# Substitutions in a nanobody against a cyclic diguanosine monophosphate-binding protein

The target is a cyclic diguanosine monophosphate-binding protein from Gammaproteobacteria.

Target sequence: MENKRQYTRVLFSTPAVLKVDHKVFDTSIIDLSLKGALISTPDSLGDNTGAEATLEFVLEGSEVHIDMQGNIAHCEPQSVGLTWSKIDIESMTHLRRLLELNVGDADLLERQLENLSVSD

Starting nanobody, numbered sequentially along the chain: EVQLVESGGGLVKPGGSLRLSCAASGFTVSSYIMAWFRQAPGKEREFVSAIYVNGLELYADSVKGRFTISRDNAKNSLYLQMNSLRAEDTAVYYCAALRRQILLAIGPELYDYWGQGTLVTVSS

Folding the sequences together gives this model.
């Protein structure tokens, strides 16, 4: 069992906006975790592996905006992987709450953060 | 013996820049959540920014876009690049280290180790 696959993943199919190289793409979230996200491959994105990117989305049924900065880790025909690099307190507060509701245990989320301490 | 030693504070005009440094000894910065806090006269110590073990950077809204946290594992040091400084950034800035991995590491009571602070004054 891979530790990376034990990270909590939520928000399947939530609409999102990917910003890369001053271009804006509509996409949707396939999976979201504390390490990164998997999103549907936008039309015309091309191979932007390694590029800085921002993922923005609104929690369904609310006015809460989440803004995360990261890098494109891989581009596949149907999906793009992102890894996070920067987040603000407002976005992290909402992300933590969302993950807690889906996992049901804040202590479990903290143990998942400990697994992230082994980076690479 | 754990020590955190800040440096780089000083007097700067509004719109200016400073780079703060924090040299750590007695532990490895890459294994801890490392953070900057600040305390203005008569106010509570408040969160500025943190860098998690995996490199994720967390910013208070008041400094996002102006401040950049970083670390240098080879020098066992933490940095804060402060740009577009404002009078309200005037404070004593503290380096702090937290062993426990906490998703919202913004409370000063959570942190295990603290430096002595370095004064930043933003004034005409």
């Amino acid at each position: 069992m891979e530790n990376k696959r034990q990270y909590t993943r939520v928000l399947f199919s939530t609409p999102a906006v990917l910003k890369v190289d001053h271009k804006v793409f509509d996409t949707s979230i396939i999976d979201l975790s504390l390490k990164g996200a998997l999103i549907s491959t936008p039309d015309s994105l091309g191979d932007n592996t390694g590029a800085e990117a921002t993922l923005e989305f609104v929690l369904e049924g609310s006015e809460v905006h989440i803004d995360m900065q990261g890098n494109i880790a891989h581009c596949e025909p149907q999906s793009v992987g992102l890894t996070w690099s920067k987040i603000d307190i407002e976005s992290m507060t909402h992300l933590r709450r969302l993950l807690e509701l889906n996992v049901g245990d804040a202590d479990l989320l903290e143990r998942q953060l400990e697994n992230l301490s082994v980076s690479d | 013996e754990v020590q955190l030693v800040e440096s780089g504070g000083g007097l700067v005009k509004p719109g200016g820049s400073l780079r703060l440094s924090c040299a750590a000894s007695g532990f490895t910065v890459s294994s801890y959540i490392m953070a900057w806090f600040r305390q203005a006269p008569g106010k509570e110590r408040e969160f500025v920014s943190a860098i998690y073990v995996n490199g994720l950077e967390l910013y208070a809204d008041s400094v996002k876009g102006r401040f950049t946290i970083s670390r240098d594992n080879a020098k066992n040091s933490l940095y804060l690049q402060m740009n577009s400084l404002r009078a309200e950034d005037t404070a004593v800035y503290y380096c702090a280290a937290l062993r426990r991995q906490i998703l919202l590491a913004i409370g000063p009571e959570l942190y295990d180790y603290w430096g002595q602070g370095t004064l930043v004054t933003v004034s005409s």

All structures and binding outcomes here are computational estimates, and none has been measured.

## Mutant 1: p.Leu104Tyr

With p.Leu104Tyr in the binder's CDR3, predicted affinity decreases relative to the starting design, which serves as the reference. Leu104 rests against target helix residues Met92 and Arg96. Tyrosine may be too bulky there, although the mutant cannot be placed reliably enough to tell. Leucine stays.

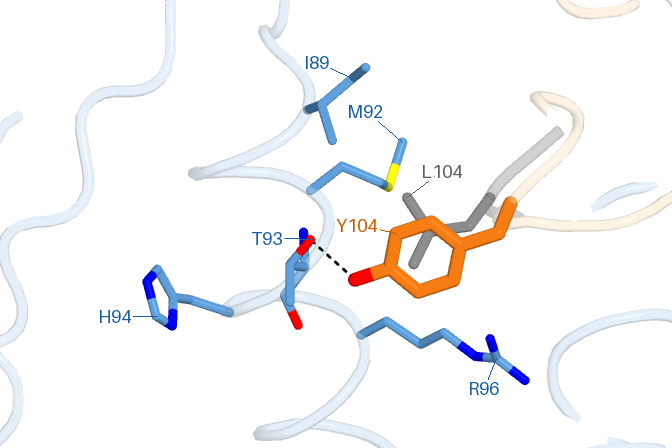
The p.Leu104Tyr site, with the old side chain gray, the new one orange and target residues, including Met92, Thr93 and Arg96, blue. Each close-up shows one of several predicted models, with close polar atoms joined by dashes; the text goes by what most predictions agree on, which may be fewer bonds.

## Mutant 2: p.Tyr59Trp/p.Ile102Thr/p.Leu104Tyr

Combining p.Tyr59Trp/p.Ile102Thr/p.Leu104Tyr is expected to hurt, and the reference stands. Tyr59 in CDR2 contacts target Lys86 and forms backbone hydrogen bonds with Ile87 and Ile89, while Ile102 in CDR3 grazes target Glu110 and Leu113. The new contacts are uncertain. Tyr104, unfavorable alone, could account for the loss, so little can be concluded about its companions.

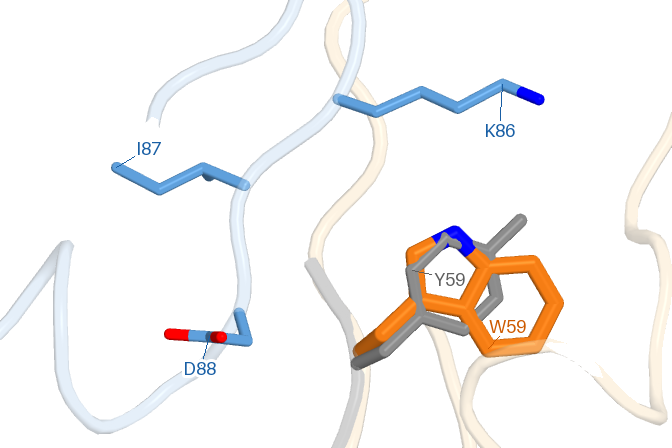
The p.Tyr59Trp substitution beside target Lys86, Ile87 and Asp88.

## Mutant 3: p.Val53Gly/p.Leu58Phe/p.Leu103Glu

Computed binding goes down sharply with p.Val53Gly/p.Leu58Phe/p.Leu103Glu. In the reference, binder Val53 meets target Ser117, binder Leu58 lies against Ile87, Asp88, Ile89 and Met92, and binder Leu103 against Leu34, Arg96 and Leu113. Glycine removes a side chain, phenylalanine adds bulk, and glutamate brings charge to a largely nonpolar patch. Any could be responsible, and no dependable model of the complex separates them. All are discarded.

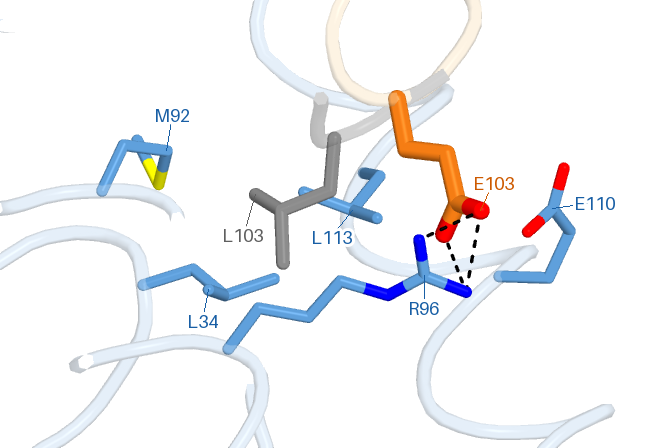
The p.Leu103Glu substitution among target Leu34, Met92, Arg96 and Leu113.

## Mutant 4: p.Arg100Lys

The CDR3 substitution p.Arg100Lys is predicted to be tolerated, without displacing the reference. Arginine only brushes target Glu110, and lysine keeps the positive charge but finds no lasting partner. Binder Val53 also loses target Ser117, and binder Gln101 loses Leu113, at no evident cost. Position 100 appears peripheral.

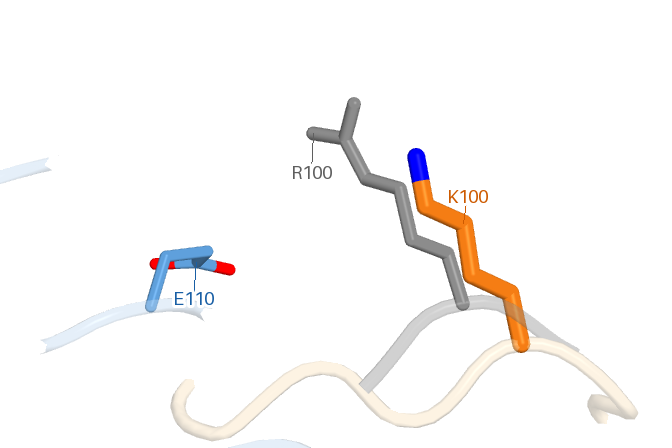
The p.Arg100Lys substitution near target Glu110.

## Mutant 5: p.Leu103Tyr

Predicted affinity decreases with p.Leu103Tyr, so leucine is kept. The mutant's placement is uncertain, but the site formed by target Leu34, Arg96 and Leu113 may suit a compact aliphatic group better than a long ring with a polar tip.

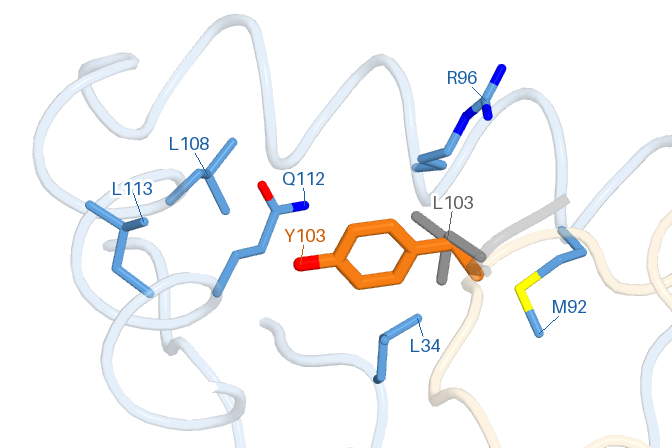
The p.Leu103Tyr substitution with target Leu34, Arg96, Gln112 and Leu113.

## Mutant 6: p.Leu58Gln

In CDR2, p.Leu58Gln is predicted to be damaging and is dropped. Leucine's target neighbors include the hydrophobic Ile87, Ile89 and Met92. Glutamine's contacts cannot be assigned, but burying its amide there would probably sacrifice hydrogen bonds to water without replacing them.

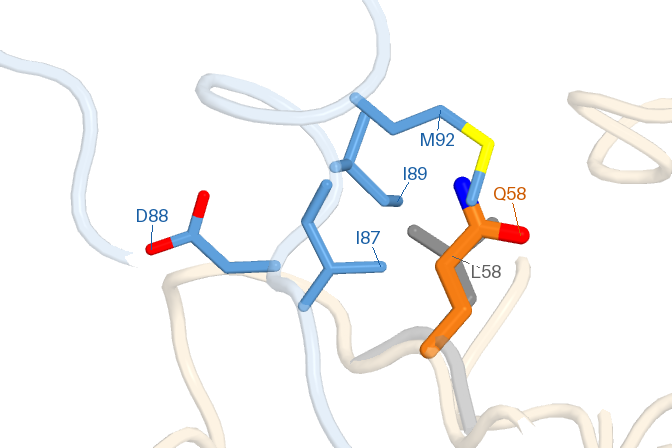
The p.Leu58Gln substitution against target Ile87, Asp88, Ile89 and Met92.

## Mutant 7: p.Val53Arg

Computed binding is essentially unchanged by p.Val53Arg, and the reference keeps valine. Valine sits against target Ser117, whereas arginine skims Glu114, Ser117 and Val118. This edge of the interface seems to have room for a long, charged side chain without rewarding it.

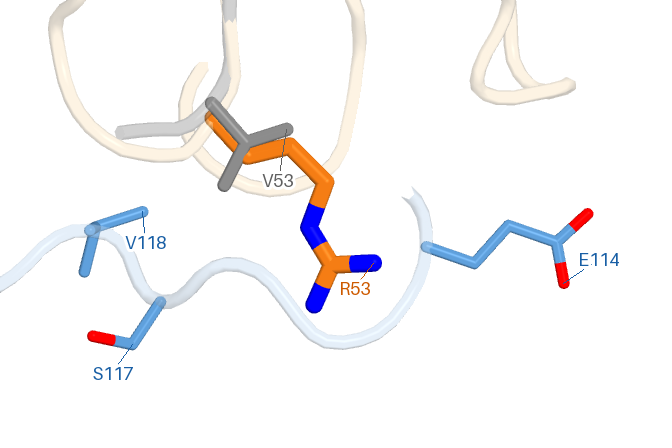
The p.Val53Arg substitution near target Glu114, Ser117 and Val118.

## Mutant 8: p.Ile102Val

Shortening a CDR3 side chain through p.Ile102Val leaves predicted affinity about level, and the reference remains. Both residues make only glancing contact with target Glu110 and Leu113, so the lost carbon presumably contributes little.

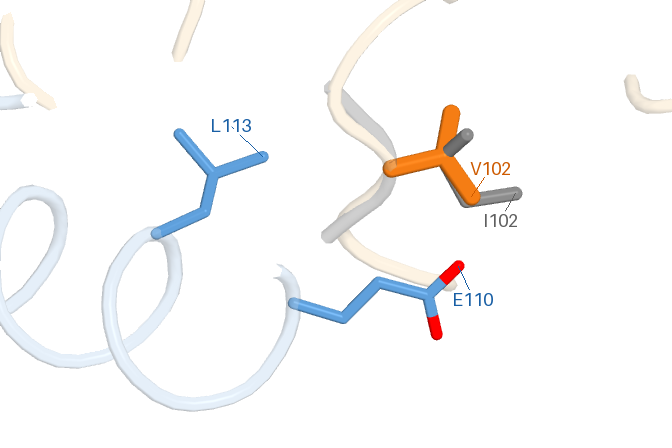
The p.Ile102Val substitution beside target Glu110 and Leu113.

## Mutant 9: p.Val53Leu/p.Tyr59Trp

With p.Val53Leu/p.Tyr59Trp, predicted affinity increases, and this mutant becomes the reference. Binder Leu53 contacts target Ser117 as valine does. Binder Trp59 keeps the backbone hydrogen bonds to target Ile87 and Ile89 but gives up tyrosine's contact with Lys86. These contacts do not explain the gain, and this comparison alone cannot assign it to either substitution.

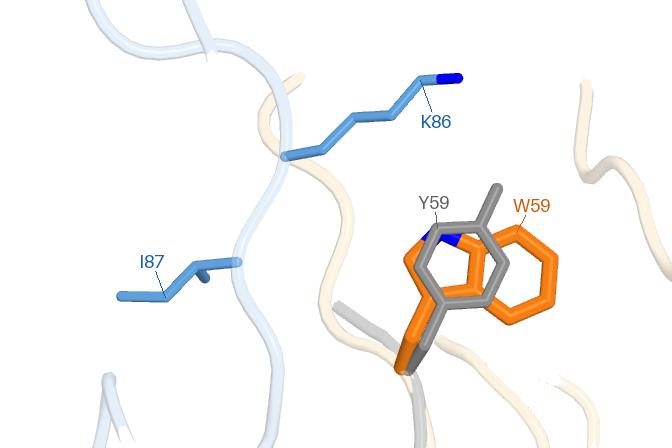
The p.Tyr59Trp substitution beside target Lys86 and Ile87.

## Mutant 10: p.Asn54Phe/p.Arg100Lys/p.Ile102Thr

The set p.Asn54Phe/p.Arg100Lys/p.Ile102Thr is predicted to be advantageous, and all three enter the reference. In CDR2, Asn54 touches target Leu116, while its replacement lies against Leu113. Neither residue at binder position 100 holds a steady contact, and Thr102 lightly meets target Glu110 and Leu113, where isoleucine in the preceding reference has no stable partner. An aromatic ring against a helix leucine is a plausible source of the gain, but it is not tested alone.

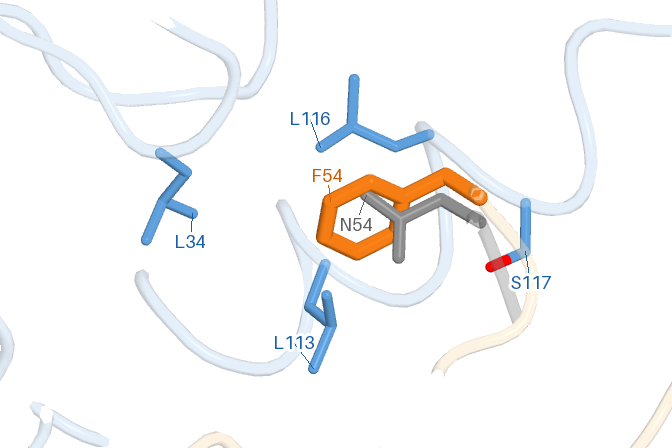
The p.Asn54Phe substitution among target Leu34, Leu113, Leu116 and Ser117.

## Mutant 11: p.Trp59Tyr/p.Ile106Met

Computed binding goes down with p.Trp59Tyr/p.Ile106Met, and neither is kept. Tyr59 regains target Lys86, and Met106 in CDR3 contacts target Ile89 just as isoleucine does. Elsewhere, binder Tyr52 shifts from target Leu113 to Met92, and binder Leu58 picks up Asp88. The effects of the two substitutions are confounded here.

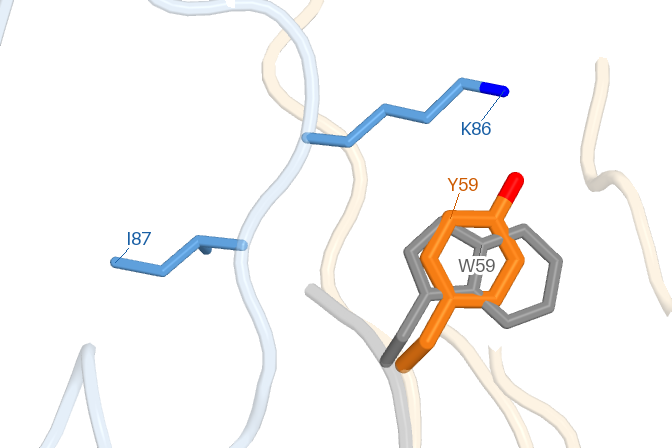
The p.Trp59Tyr substitution with target Lys86 and Ile87.

## Mutant 12: p.Trp59Tyr

On its own, p.Trp59Tyr is also expected to hurt, so tryptophan stays. The backbone hydrogen bonds persist and the contact with target Lys86 returns. Binder Tyr52 gains target Met92 and binder Leu58 gains Asp88, while binder Leu103 loses Met92. This isolates a predicted preference for tryptophan, though its direct contacts offer no reason for it. It may act by adjusting how neighboring residues sit.

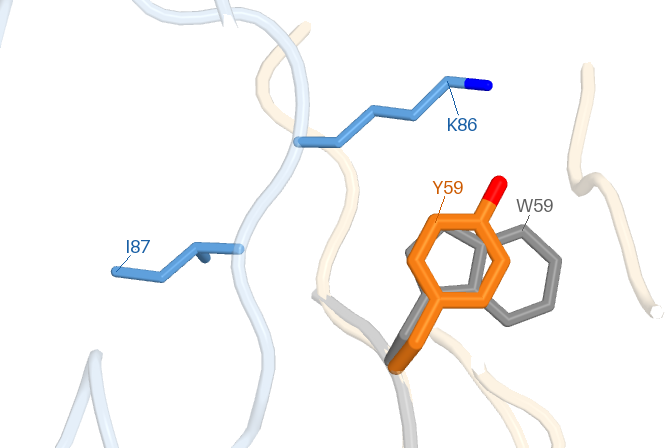
The p.Trp59Tyr substitution next to target Lys86 and Ile87.

## Mutant 13: p.Leu104Phe

Predicted affinity decreases steeply with p.Leu104Phe, and the reference is unchanged. Leucine leans on target Met92, while the mutant yields no trustworthy arrangement. Since tyrosine and phenylalanine are both unfavorable, the likely problem is the rigid ring against the helix rather than tyrosine's hydroxyl.

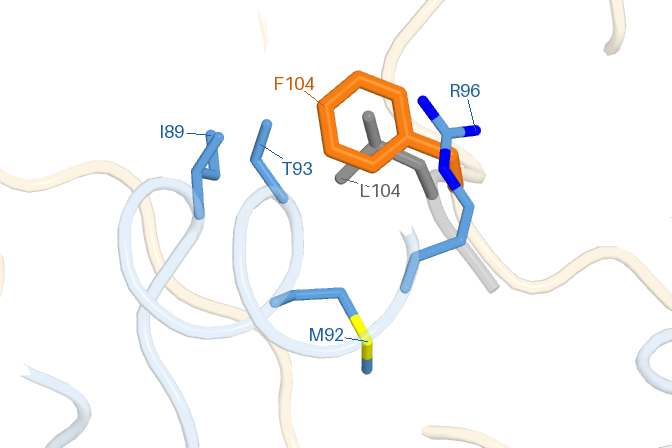
The p.Leu104Phe substitution facing target Ile89, Met92, Thr93 and Arg96.

## Mutant 14: p.Phe54His/p.Leu56Ser/p.Gln101Val

Together, p.Phe54His/p.Leu56Ser/p.Gln101Val are predicted to be severely damaging and are set aside. In the reference, binder Phe54 meets target Leu113, binder Leu56 covers the strand from Trp84 to Ile87, and binder Gln101 lies against Leu113 and Glu114. Histidine and serine reduce hydrophobic surface, and valine lacks glutamine's reach and polarity. Each could contribute, but the mutant's contacts remain unresolved.

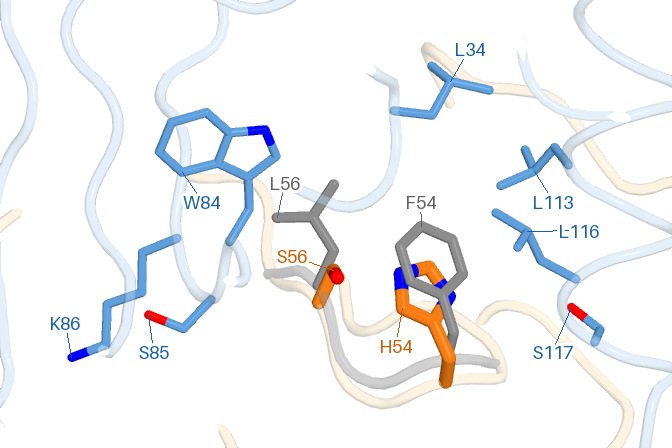
The p.Leu56Ser and p.Phe54His substitutions, overlaid on the earlier design's pose, with target Trp84, Ser85, Lys86, Leu113 and Leu116.

## Mutant 15: p.Leu53Val

Computed binding goes up with the reversion p.Leu53Val, which is adopted into the reference. Both side chains contact target Ser117, so the contacts leave the difference unexplained. Together with mutant 12, this suggests that tryptophan drives the gain in mutant 9 and leucine is merely carried along, although the surrounding sequence differs. Undoing substitutions singly can expose such passengers.

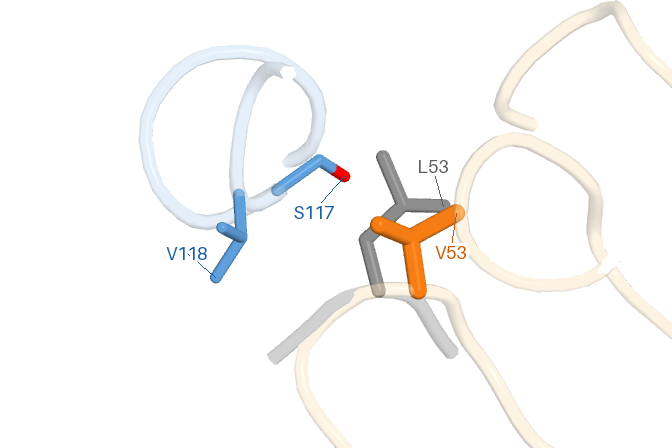
The p.Leu53Val substitution beside target Ser117 and Val118.

## Mutant 16: p.Gln101Asp/p.Ile106Leu

The CDR3 pair p.Gln101Asp/p.Ile106Leu is expected to hurt greatly and is rejected. In the reference, Gln101 contacts target Leu113 and Glu114 and hydrogen-bonds to Ser117, while binder Ile106 touches Ile89. The shorter aspartate may lose that bond and repel Glu114, and leucine's different branching may fit Ile89 less well. Without a reliable structure or separate mutants, both explanations remain open.

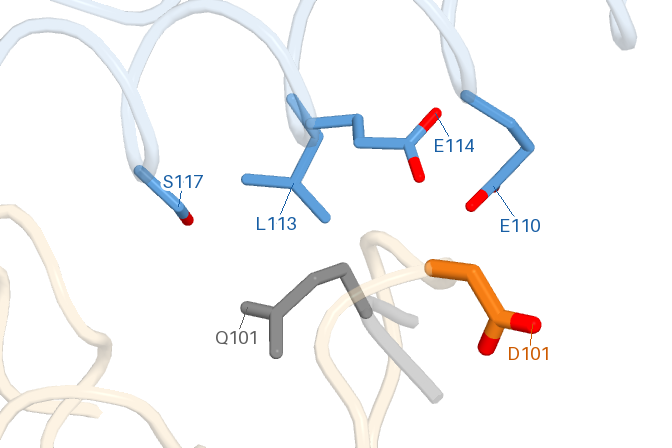
The p.Gln101Asp substitution near target Glu110, Leu113, Glu114 and Ser117.

## The resulting design: p.Asn54Phe/p.Tyr59Trp/p.Arg100Lys/p.Ile102Thr

Mutant 15 is the best design overall. Its predicted binding is far better than that of the starting nanobody, and its interface is modelled with moderate confidence.

Final sequence: EVQLVESGGGLVKPGGSLRLSCAASGFTVSSYIMAWFRQAPGKEREFVSAIYVFGLELWADSVKGRFTISRDNAKNSLYLQMNSLRAEDTAVYYCAALRKQTLLAIGPELYDYWGQGTLVTVSS

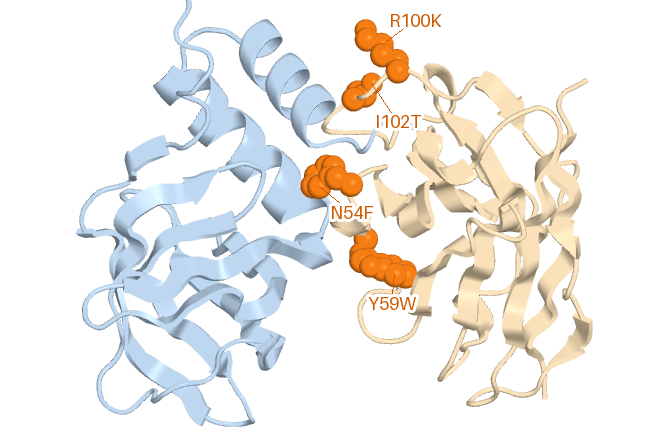
The whole final complex, with the target pale blue, the binder pale orange and the side chains that differ from the start as orange spheres.

## What the target wants from a binder

The predictions favor a CDR2 that pairs with the edge of a target strand. The backbones of binder Glu57 and Trp59 hydrogen-bond along target Ser85, Ile87 and Ile89, with tryptophan preferred over tyrosine at 59. Binder Leu56 and Leu58 supply hydrophobic cover alongside. Binder Phe47 and Ile106 also meet target Ile89, and framework Lys64 forms salt bridges with target Asp67 and Asp88.

Against the target's helices, the predictions favor leucine at binder positions 103 and 104. The first reaches target Leu34, Met92, Arg96, Leu109 and Leu113, and the second Met92, Thr93 and Arg96. The binder's aromatic Tyr52 and Phe54 also contact target Leu113, and its neutral Gln101 hydrogen-bonds to Ser117, though their individual contributions are untested. Valine is preferred over leucine at binder position 53, where arginine is also tolerated, and positions 100 and 102 accept the modest changes tried.

The clearest things to avoid, by these predictions, are aromatic rings at binder position 104, tyrosine at 103 and a polar amide at 58. Acidic residues at 101 or 103 and a small polar residue at 56 are also suspect, but that evidence comes only from combined substitutions.